A nanobody against a largely hydrophobic face of sepiapterin reductase

A surface rich in oily side chains poses a problem of fit. Burying it is favorable, but nonpolar contacts have little directionality, and any polar group covered along the way needs a partner to make up for lost water. That was the problem at this site on sepiapterin reductase from Apocrita, which spans a helix, neighboring strands and the ends of the chain. The binder was a 122-residue nanobody. All structures and outcomes here are model predictions, and none was tested by experiment.

Target sequence: MSIEALSGKVFLLVTGASRGIGRQIAITFGSMLEEGSRVLLLARNKDALQEVAKNIPSKVKVCTISADLNKLTNKTKFEEFLSESLKETTPNAFNRMVLIHNVGSIGNVSQVNDIWDINIWREFYDLNFFIPTVLNTVVMNTFNSKIIKKMVINITSLFGIQAVIGCGQYCSVKAAREMYFKINLKYCSQTVYRNSI

Starting nanobody: QVQLQESGGGLVQAGGSLRLSCAASGTDSMIIASGWYRQAPGKERELVAGIILGVFTLYADSVKGRFTISRDNAKNTVYLQMNSLKPEDTAVYYCAVRLAGSLRSLFEFNYWGQGTQVTVSS

Co-folded model of the target and the binder:
Amino acid sequence: MSIEALSGKVFLLVTGASRGIGRQIAITFGSMLEEGSRVLLLARNKDALQEVAKNIPSKVKVCTISADLNKLTNKTKFEEFLSESLKETTPNAFNRMVLIHNVGSIGNVSQVNDIWDINIWREFYDLNFFIPTVLNTVVMNTFNSKIIKKMVINITSLFGIQAVIGCGQYCSVKAAREMYFKINLKYCSQTVYRNSI
Amino acid sequence: QVQLQESGGGLVQAGGSLRLSCAASGTDSMIIASGWYRQAPGKERELVAGIILGVFTLYADSVKGRFTISRDNAKNTVYLQMNSLKPEDTAVYYCAVRLAGSLRSLFEFNYWGQGTQVTVSS
């Protein structure tokens, strides 16, 4: 028994891939991919990413890129990440592209009425909204051929955010991401996957 | 502890339809995969349909085109729509879920329902 959405030559991109659900997705899906498929794993922790990559069968080429997404200022870095992962091949070599957005929040969130520092708000929105949407755009433009079947998954669980009274920062970014992916219906057949934690 | 409650089973004539539901409760952890298994008398339990991350679906060959698995994230419920039912589909149907963990496969389910009987008469 196999997953049809992971059949053929797949390009799989997982953000937040070094731990938690991102790690589990990377290992499990990576283990189901056919030879000729490629995996790009993005997270901050280089050693943890390499540990994840070791758990994916060697017939699948895995590219790990350790990056602090809060420090990215433009799309050029994402284009470089994709170019490195696609070295010696092209996007059109793949039947499918699967993008898993799993970058969590910063994880130290106070009640919203206690968050007056605009830089804390900016960092939170950079990581949880602006960076994912720029990455999504770069990936969609890279894999823009109609022969490539595309699936984008937006993981909405925000690691490290504690539910407190006035959860406006967390709730506001959740609403923004949901609307963004809803508008991208042409390229997204995603179900927003959410848990209460 | 995760609690799984199946419903929607029963007796139906061949060619008919049933919709099974599996509601999950008792967990704050992410349910990353859900599945329906069935066991007919004298046979081994078999995976009928699975869904991972709410969108990656798989089906046993015997049910492709007739059965559809889906998930309602808001209700934390997985469904199995069974159309064009045959007497061979008669079995106890079990819901299973997988929570986040370090297992090698998302199909290594941690929690199981008690089962619901589906009987398809000729």

Numbering is sequential along each chain and follows no antibody scheme. At the start, the binder's CDR2 lay across target helix residues I25 and F29, strand residues M151, I153 and Q190, and the N-terminus. CDR1 reached target I21 and Y193, and CDR3 met target T28 and M32. Each variant was made from the best design up to that point, the parent sequence, and compared with it.

The first variant was S102Y+S105V+L106R in CDR3. The serines grazed target Q24 and T28, respectively, while L106 rested against T28. Judged against the parent sequence, the set was predicted to weaken binding. No reliable pose emerged. A charged arginine may suit the helix face poorly, but the three replacements could not be separated.

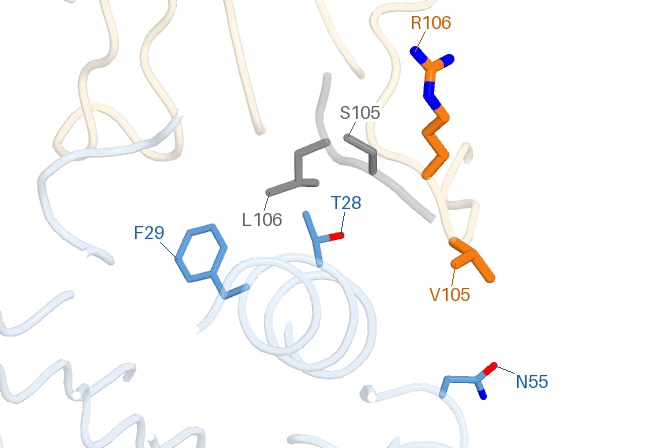
L106R and S105V laid onto the earlier pose near target T28, F29 and N55, with old side chains gray, new ones orange and target residues blue. The close-ups each come from a single predicted structure, whose polar contacts are dashed; the text counts only contacts that most of the models share.

In M30L+L99V, the CDR1 methionine had lain against target I21 and Y193, and L99 in CDR3 had no lasting contact. With these replacements, the binder was expected to bind about equally well. L30 kept both partners, V99 stayed out of the interface, and the L106 backbone gained a hydrogen bond to target T28. Leucine apparently did the same nonpolar job as methionine. The parent sequence was kept.

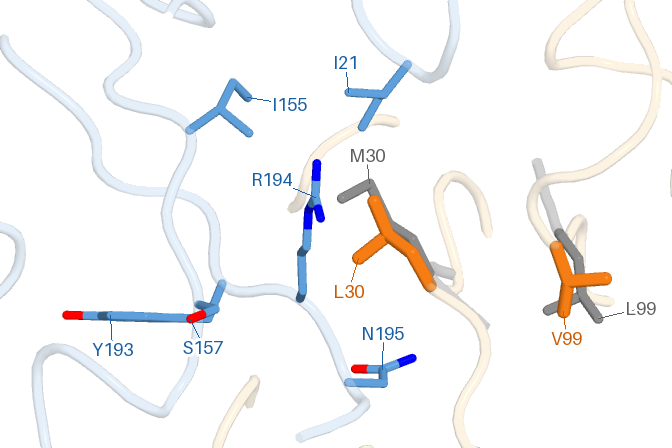
M30L and L99V, with target I21, Y193 and R194.

M30Q+V55Y replaced the same methionine along with a CDR2 valine that touched target Q190. Edited this way, the binder was predicted to bind about as strongly as before. Q30 lay against target V192 and Y193, and Y55 reached I153 as well as Q190. The strands seemed able to accommodate both, unless a gain offset a loss, and neither was retained.

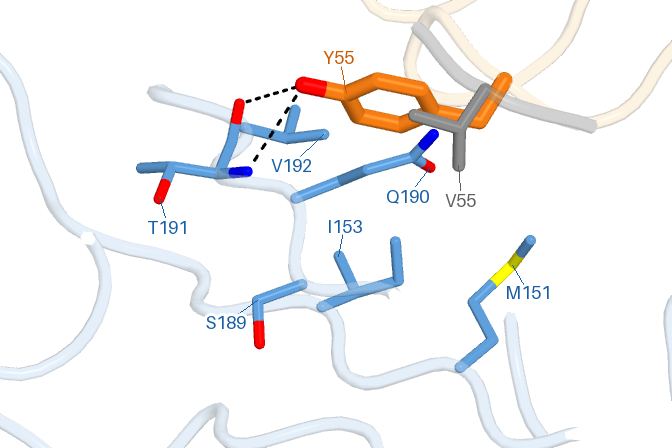
V55Y beside target M151, I153 and Q190.

V55L alone lengthened the side chain facing target Q190 by one carbon. Relative to the parent sequence, it conferred diminished binding in the model, which could not place the binder with confidence. Since the larger tyrosine had been tolerated alongside M30Q, simple crowding is a poor explanation, and the cause remained unclear.

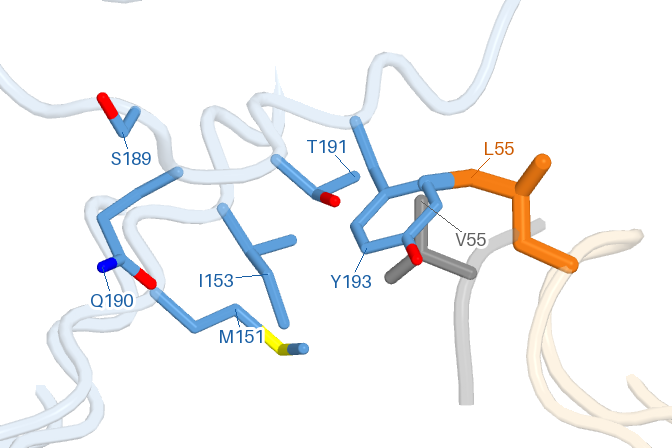
V55L near target I153, Q190 and Y193.

I32Q put an amide in CDR1 where isoleucine had contacted target I21. The binder was expected to bind about equally well with this replacement. Q32 still touched I21. Binder S105 and the L106 backbone gained hydrogen bonds to target T28, while V55 left Q190. Position 32 apparently did not need a purely hydrophobic residue, but the parent sequence stood.

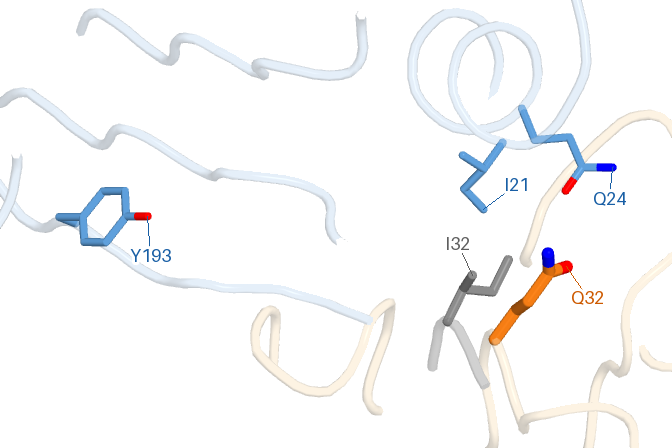
I32Q with target I21, Q24 and Y193.

I32D+A100E introduced two acids, one for the isoleucine against target I21 and one for a CDR3 alanine that only brushed Q24. So edited, the binder was predicted to bind more strongly, and this became the parent sequence. The pose shifted, and both carboxylates formed salt bridges with target R194. E100 also lay against target N195 and hydrogen-bonded to its backbone, while framework K64 gained a hydrogen bond to target S2. Charge pairing probably added a directional anchor beside the hydrophobic patch, though neither acid was tried alone.

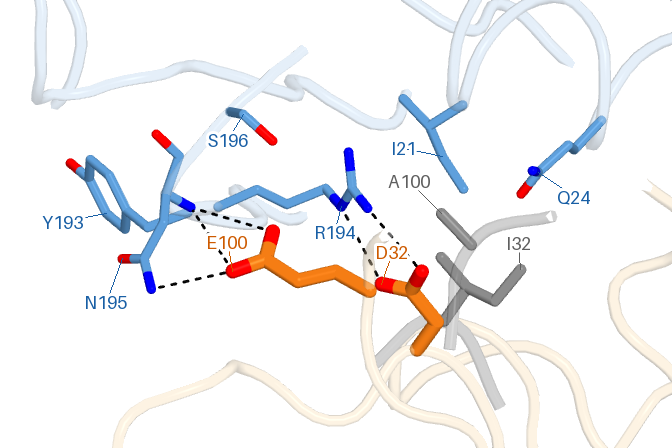
A100E and I32D with target I21, Q24, R194 and N195.

V55N placed a small polar group where valine met target Q190. Against the new parent sequence, it reduced the predicted binding. The pose moved, leaving N55 only skimming target T191, V192 and Y193. CDR3 gained contacts with target I21 and Q24, but F56 lost target A5, and the hydrogen bonds from K64 to target S2 and from R98 to target Q24 disappeared. Valine may have helped to seat CDR2 in a way that neither asparagine nor leucine reproduced.

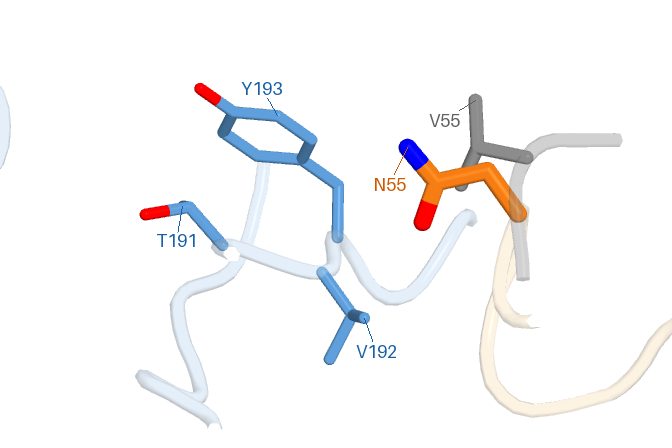
V55N near target T191, V192 and Y193, with the old binder laid onto the new pose.

L106A trimmed a leucine that now covered target Q24, I25 and T28 and hydrogen-bonded to T28 through its backbone. With this replacement, the binder was expected to bind worse. A106 touched target M32 instead. CDR1 gained contacts with target I21 and Q24, but D32 lost its salt bridge to R194, and the K64 and R98 hydrogen bonds went too. A methyl group was probably too small to hold the binder in register on the helix.

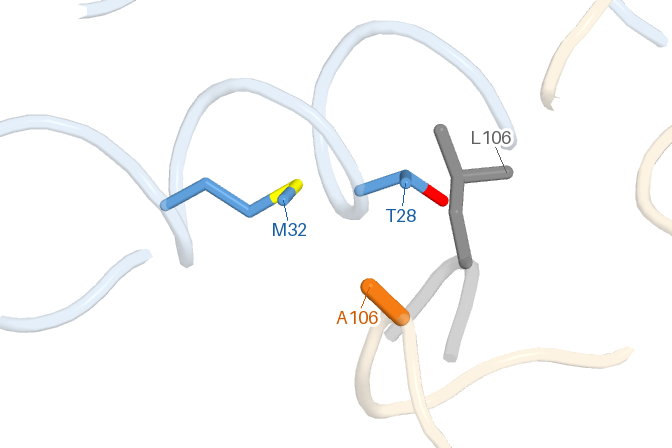
L106A with target T28 and M32, the old binder laid onto the new pose.

L58F+S105L enlarged a CDR2 leucine lying on target M1 and I3 and a CDR3 serine barely reaching T28. The edited binder was predicted to bind about as strongly. F58 kept the same partners, and L105 found target I27. Extra hydrophobic bulk at these margins seemed to buy nothing, and the pair was set aside.

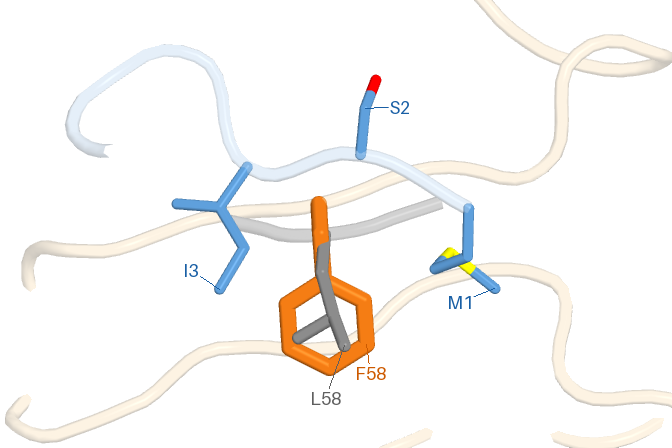
L58F against target M1, S2 and I3.

Y59I changed a CDR2 residue whose main chain hydrogen-bonded to that of target S2. Compared with the parent sequence, it conferred essentially no change in modelled binding and was not kept. The bond survived, as one that needs no side chain often does. Elsewhere, M30 gained contact with target Y193, and K64 lost its bond to S2.

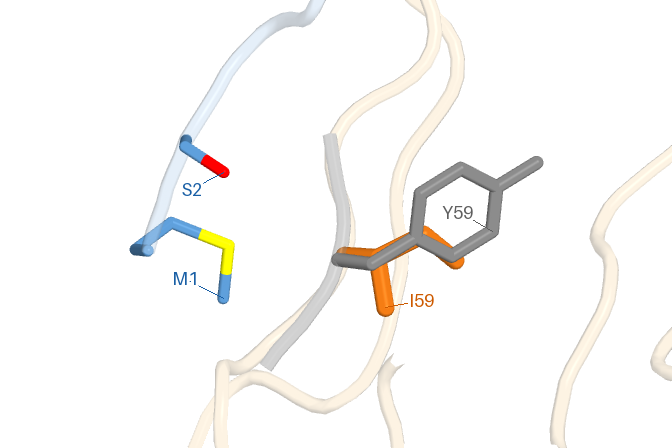
Y59I beside target M1 and S2.

T57M+Y59L+L103T replaced that tyrosine again, together with a CDR2 threonine grazing target S2, I3 and E4 and a CDR3 leucine grazing Q24. With all three made, the binder was expected to bind better, and it became the parent sequence. M57 and T103 remained marginal, L59 kept the main-chain bond, and R98 lost its hydrogen bond to target Q24. These contacts do not explain the gain, and no single replacement can take the credit.

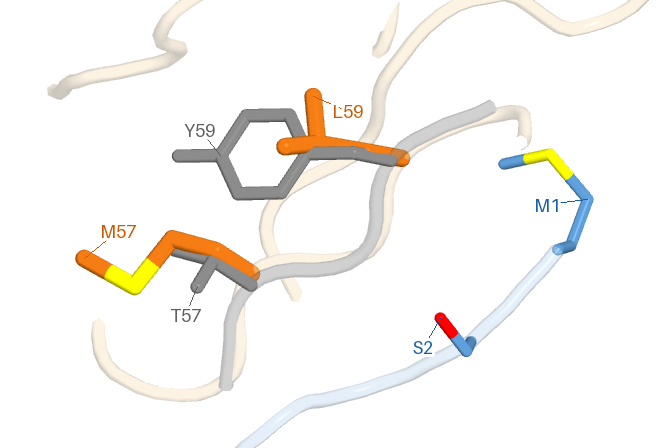
T57M and Y59L near target M1 and S2.

F56H altered the CDR2 ring nestled among target I3, A5, F29, M151 and I153. The binder carrying it was predicted to bind far less strongly. It adopted a different pose, with H56 against target S83 and E84 and hydrogen-bonded to S83. The original pocket is lined with nonpolar side chains, so burying an imidazole there probably cost too much in desolvation.

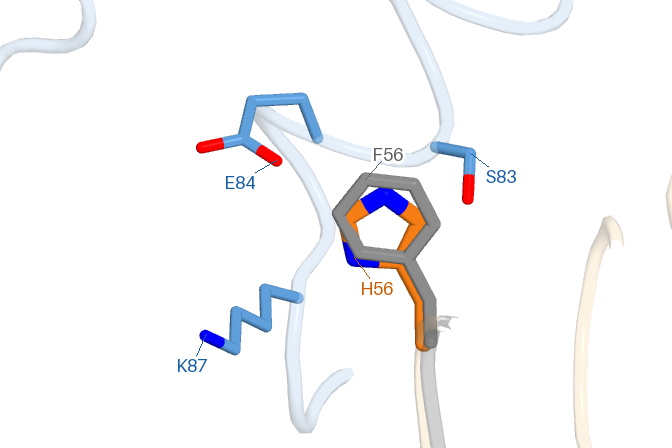
F56H with target S83, E84 and K87, the old binder laid onto the new pose.

L106Y put a phenol in place of the leucine on target Q24, I25 and T28. Judged against the parent sequence, it greatly diminished the predicted binding. Y106 still touched Q24 and T28 but lost I25 and the backbone hydrogen bond, and M30 came away from target R194. A long, flat ring probably could not settle against the helix as leucine did.

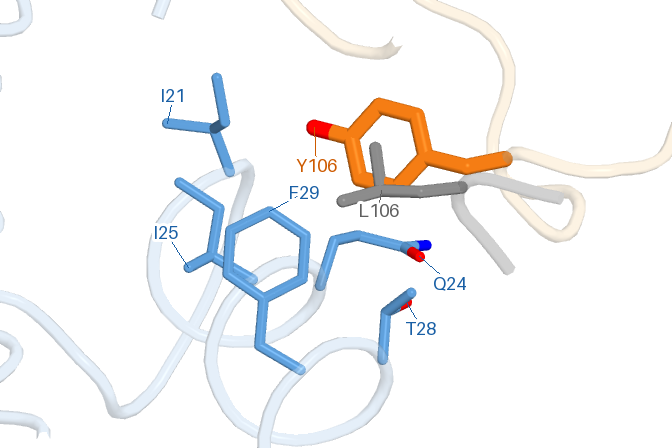
L106Y against target Q24, I25 and T28.

I52D+L106F combined another replacement of that leucine with an acid for the CDR2 isoleucine resting on target F29. With both made, the binder was expected to bind much worse. There was no dependable pose to inspect. A carboxylate against an aromatic ring and a second bulky residue at 106 are both plausible liabilities, and either could have sufficed.

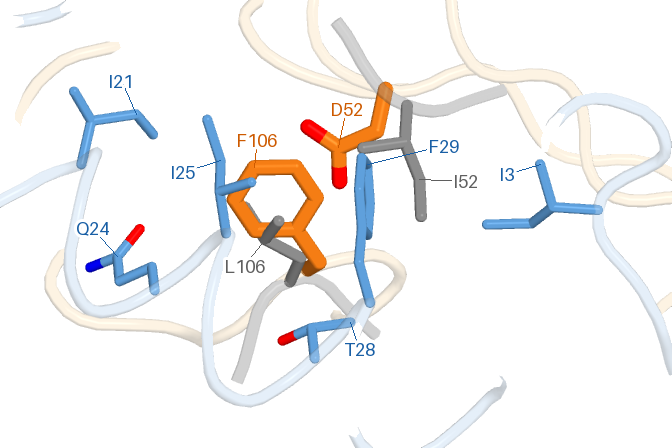
L106F and I52D with target I25, T28 and F29.

V55P+E100G replaced the valine on target Q190 and the glutamate that by now lay against N195, hydrogen-bonding to its side chain and backbone. This binder was predicted to bind less strongly. P55 reached target M151 and I153, while G100 hardly touched R194 and S196. Binder L53 and L106 gained target F29, but L53 lost I21 and V192, and the D28 backbone lost its bond to target N195. Removing the polar anchor is a likely cause, although proline may also have distorted CDR2.

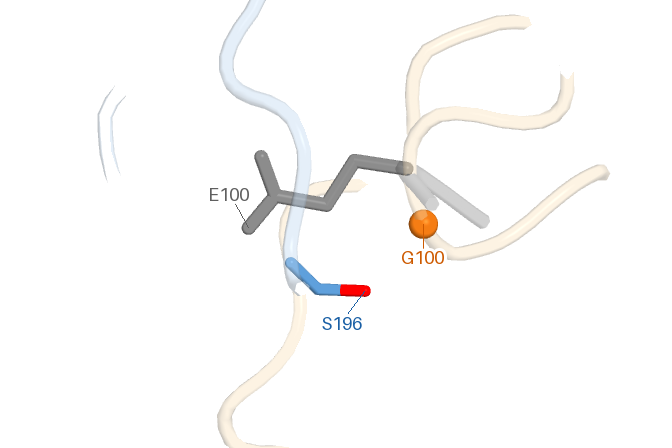
E100G near target S196, with the old binder laid onto the new pose.

S105E+L106V changed a serine at the fringe of target Q24 and T28 and shortened the adjacent leucine on Q24, I25 and T28. Relative to the parent sequence, the pair conferred much poorer binding in the model, and no trustworthy pose was found. Valine may have lacked the reach, consistent with the alanine result, but the new charge could also have contributed.

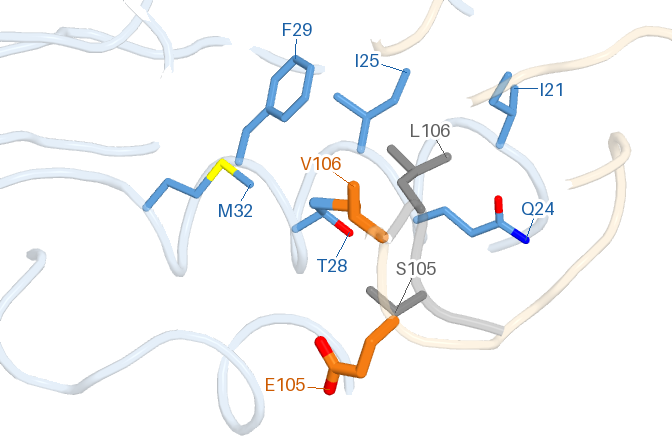
L106V and S105E with target Q24, I25 and T28.

F107L exchanged the CDR3 ring touching target T28 and M32 for a smaller aliphatic group. With this replacement, the binder was expected to bind better, and it was carried forward. L107 kept T28 and gave up M32, while M30 gained target Y193. The smaller residue may have let the binder settle more comfortably, though the contacts alone do not establish why.

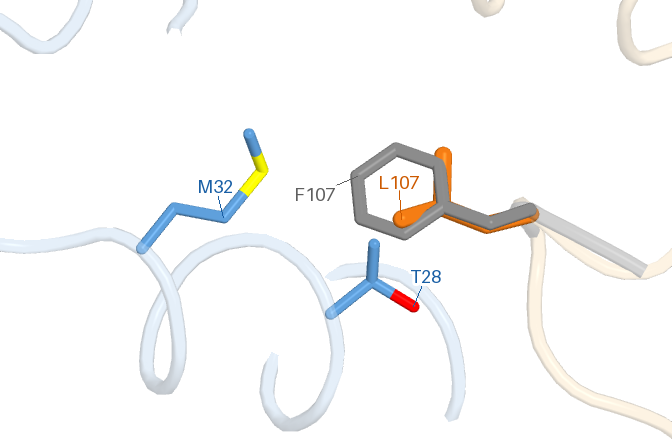
F107L beside target T28 and M32.

The best design overall carried I32D+T57M+Y59L+A100E+L103T+F107L. It was predicted to bind far better than the starting nanobody, with a confidently modelled interface.

Final nanobody: QVQLQESGGGLVQAGGSLRLSCAASGTDSMIDASGWYRQAPGKERELVAGIILGVFMLLADSVKGRFTISRDNAKNTVYLQMNSLKPEDTAVYYCAVRLEGSTRSLLEFNYWGQGTQVTVSS

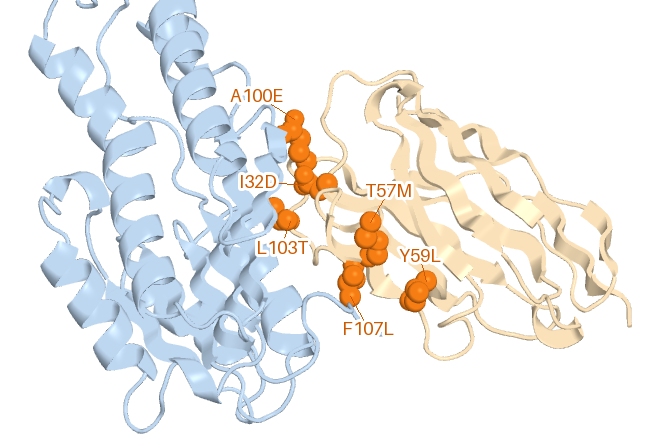
The whole final complex, with the target pale blue, the binder pale orange and side chains that differ from the start as orange spheres.

For this target, the predictions favor a closely fitted hydrophobic core with a polar anchor at its edge. The core is binder F56 in the pocket of target I3, A5, F29, M151 and I153, and binder L106 on helix residues Q24, I25 and T28. Nonpolar I52 and L53 flank them, and leucine was preferred to phenylalanine at 107. The anchor is the acidic pair, with D32 finally meeting target R194 and E100 hydrogen-bonding to N195 and S196. Binder position 59 holds target S2 through its main chain and, like 30 and 58, accepted other side chains.

The predictions argue against histidine at 56 and against either shrinking or enlarging L106, since every variant that replaced it fared worse. Valine remained the safest choice at 55, where similar size or chemistry was no guarantee of a good substitute. Variants that put an acid at 52 or removed the one at 100 also lost ground, though each carried a second replacement.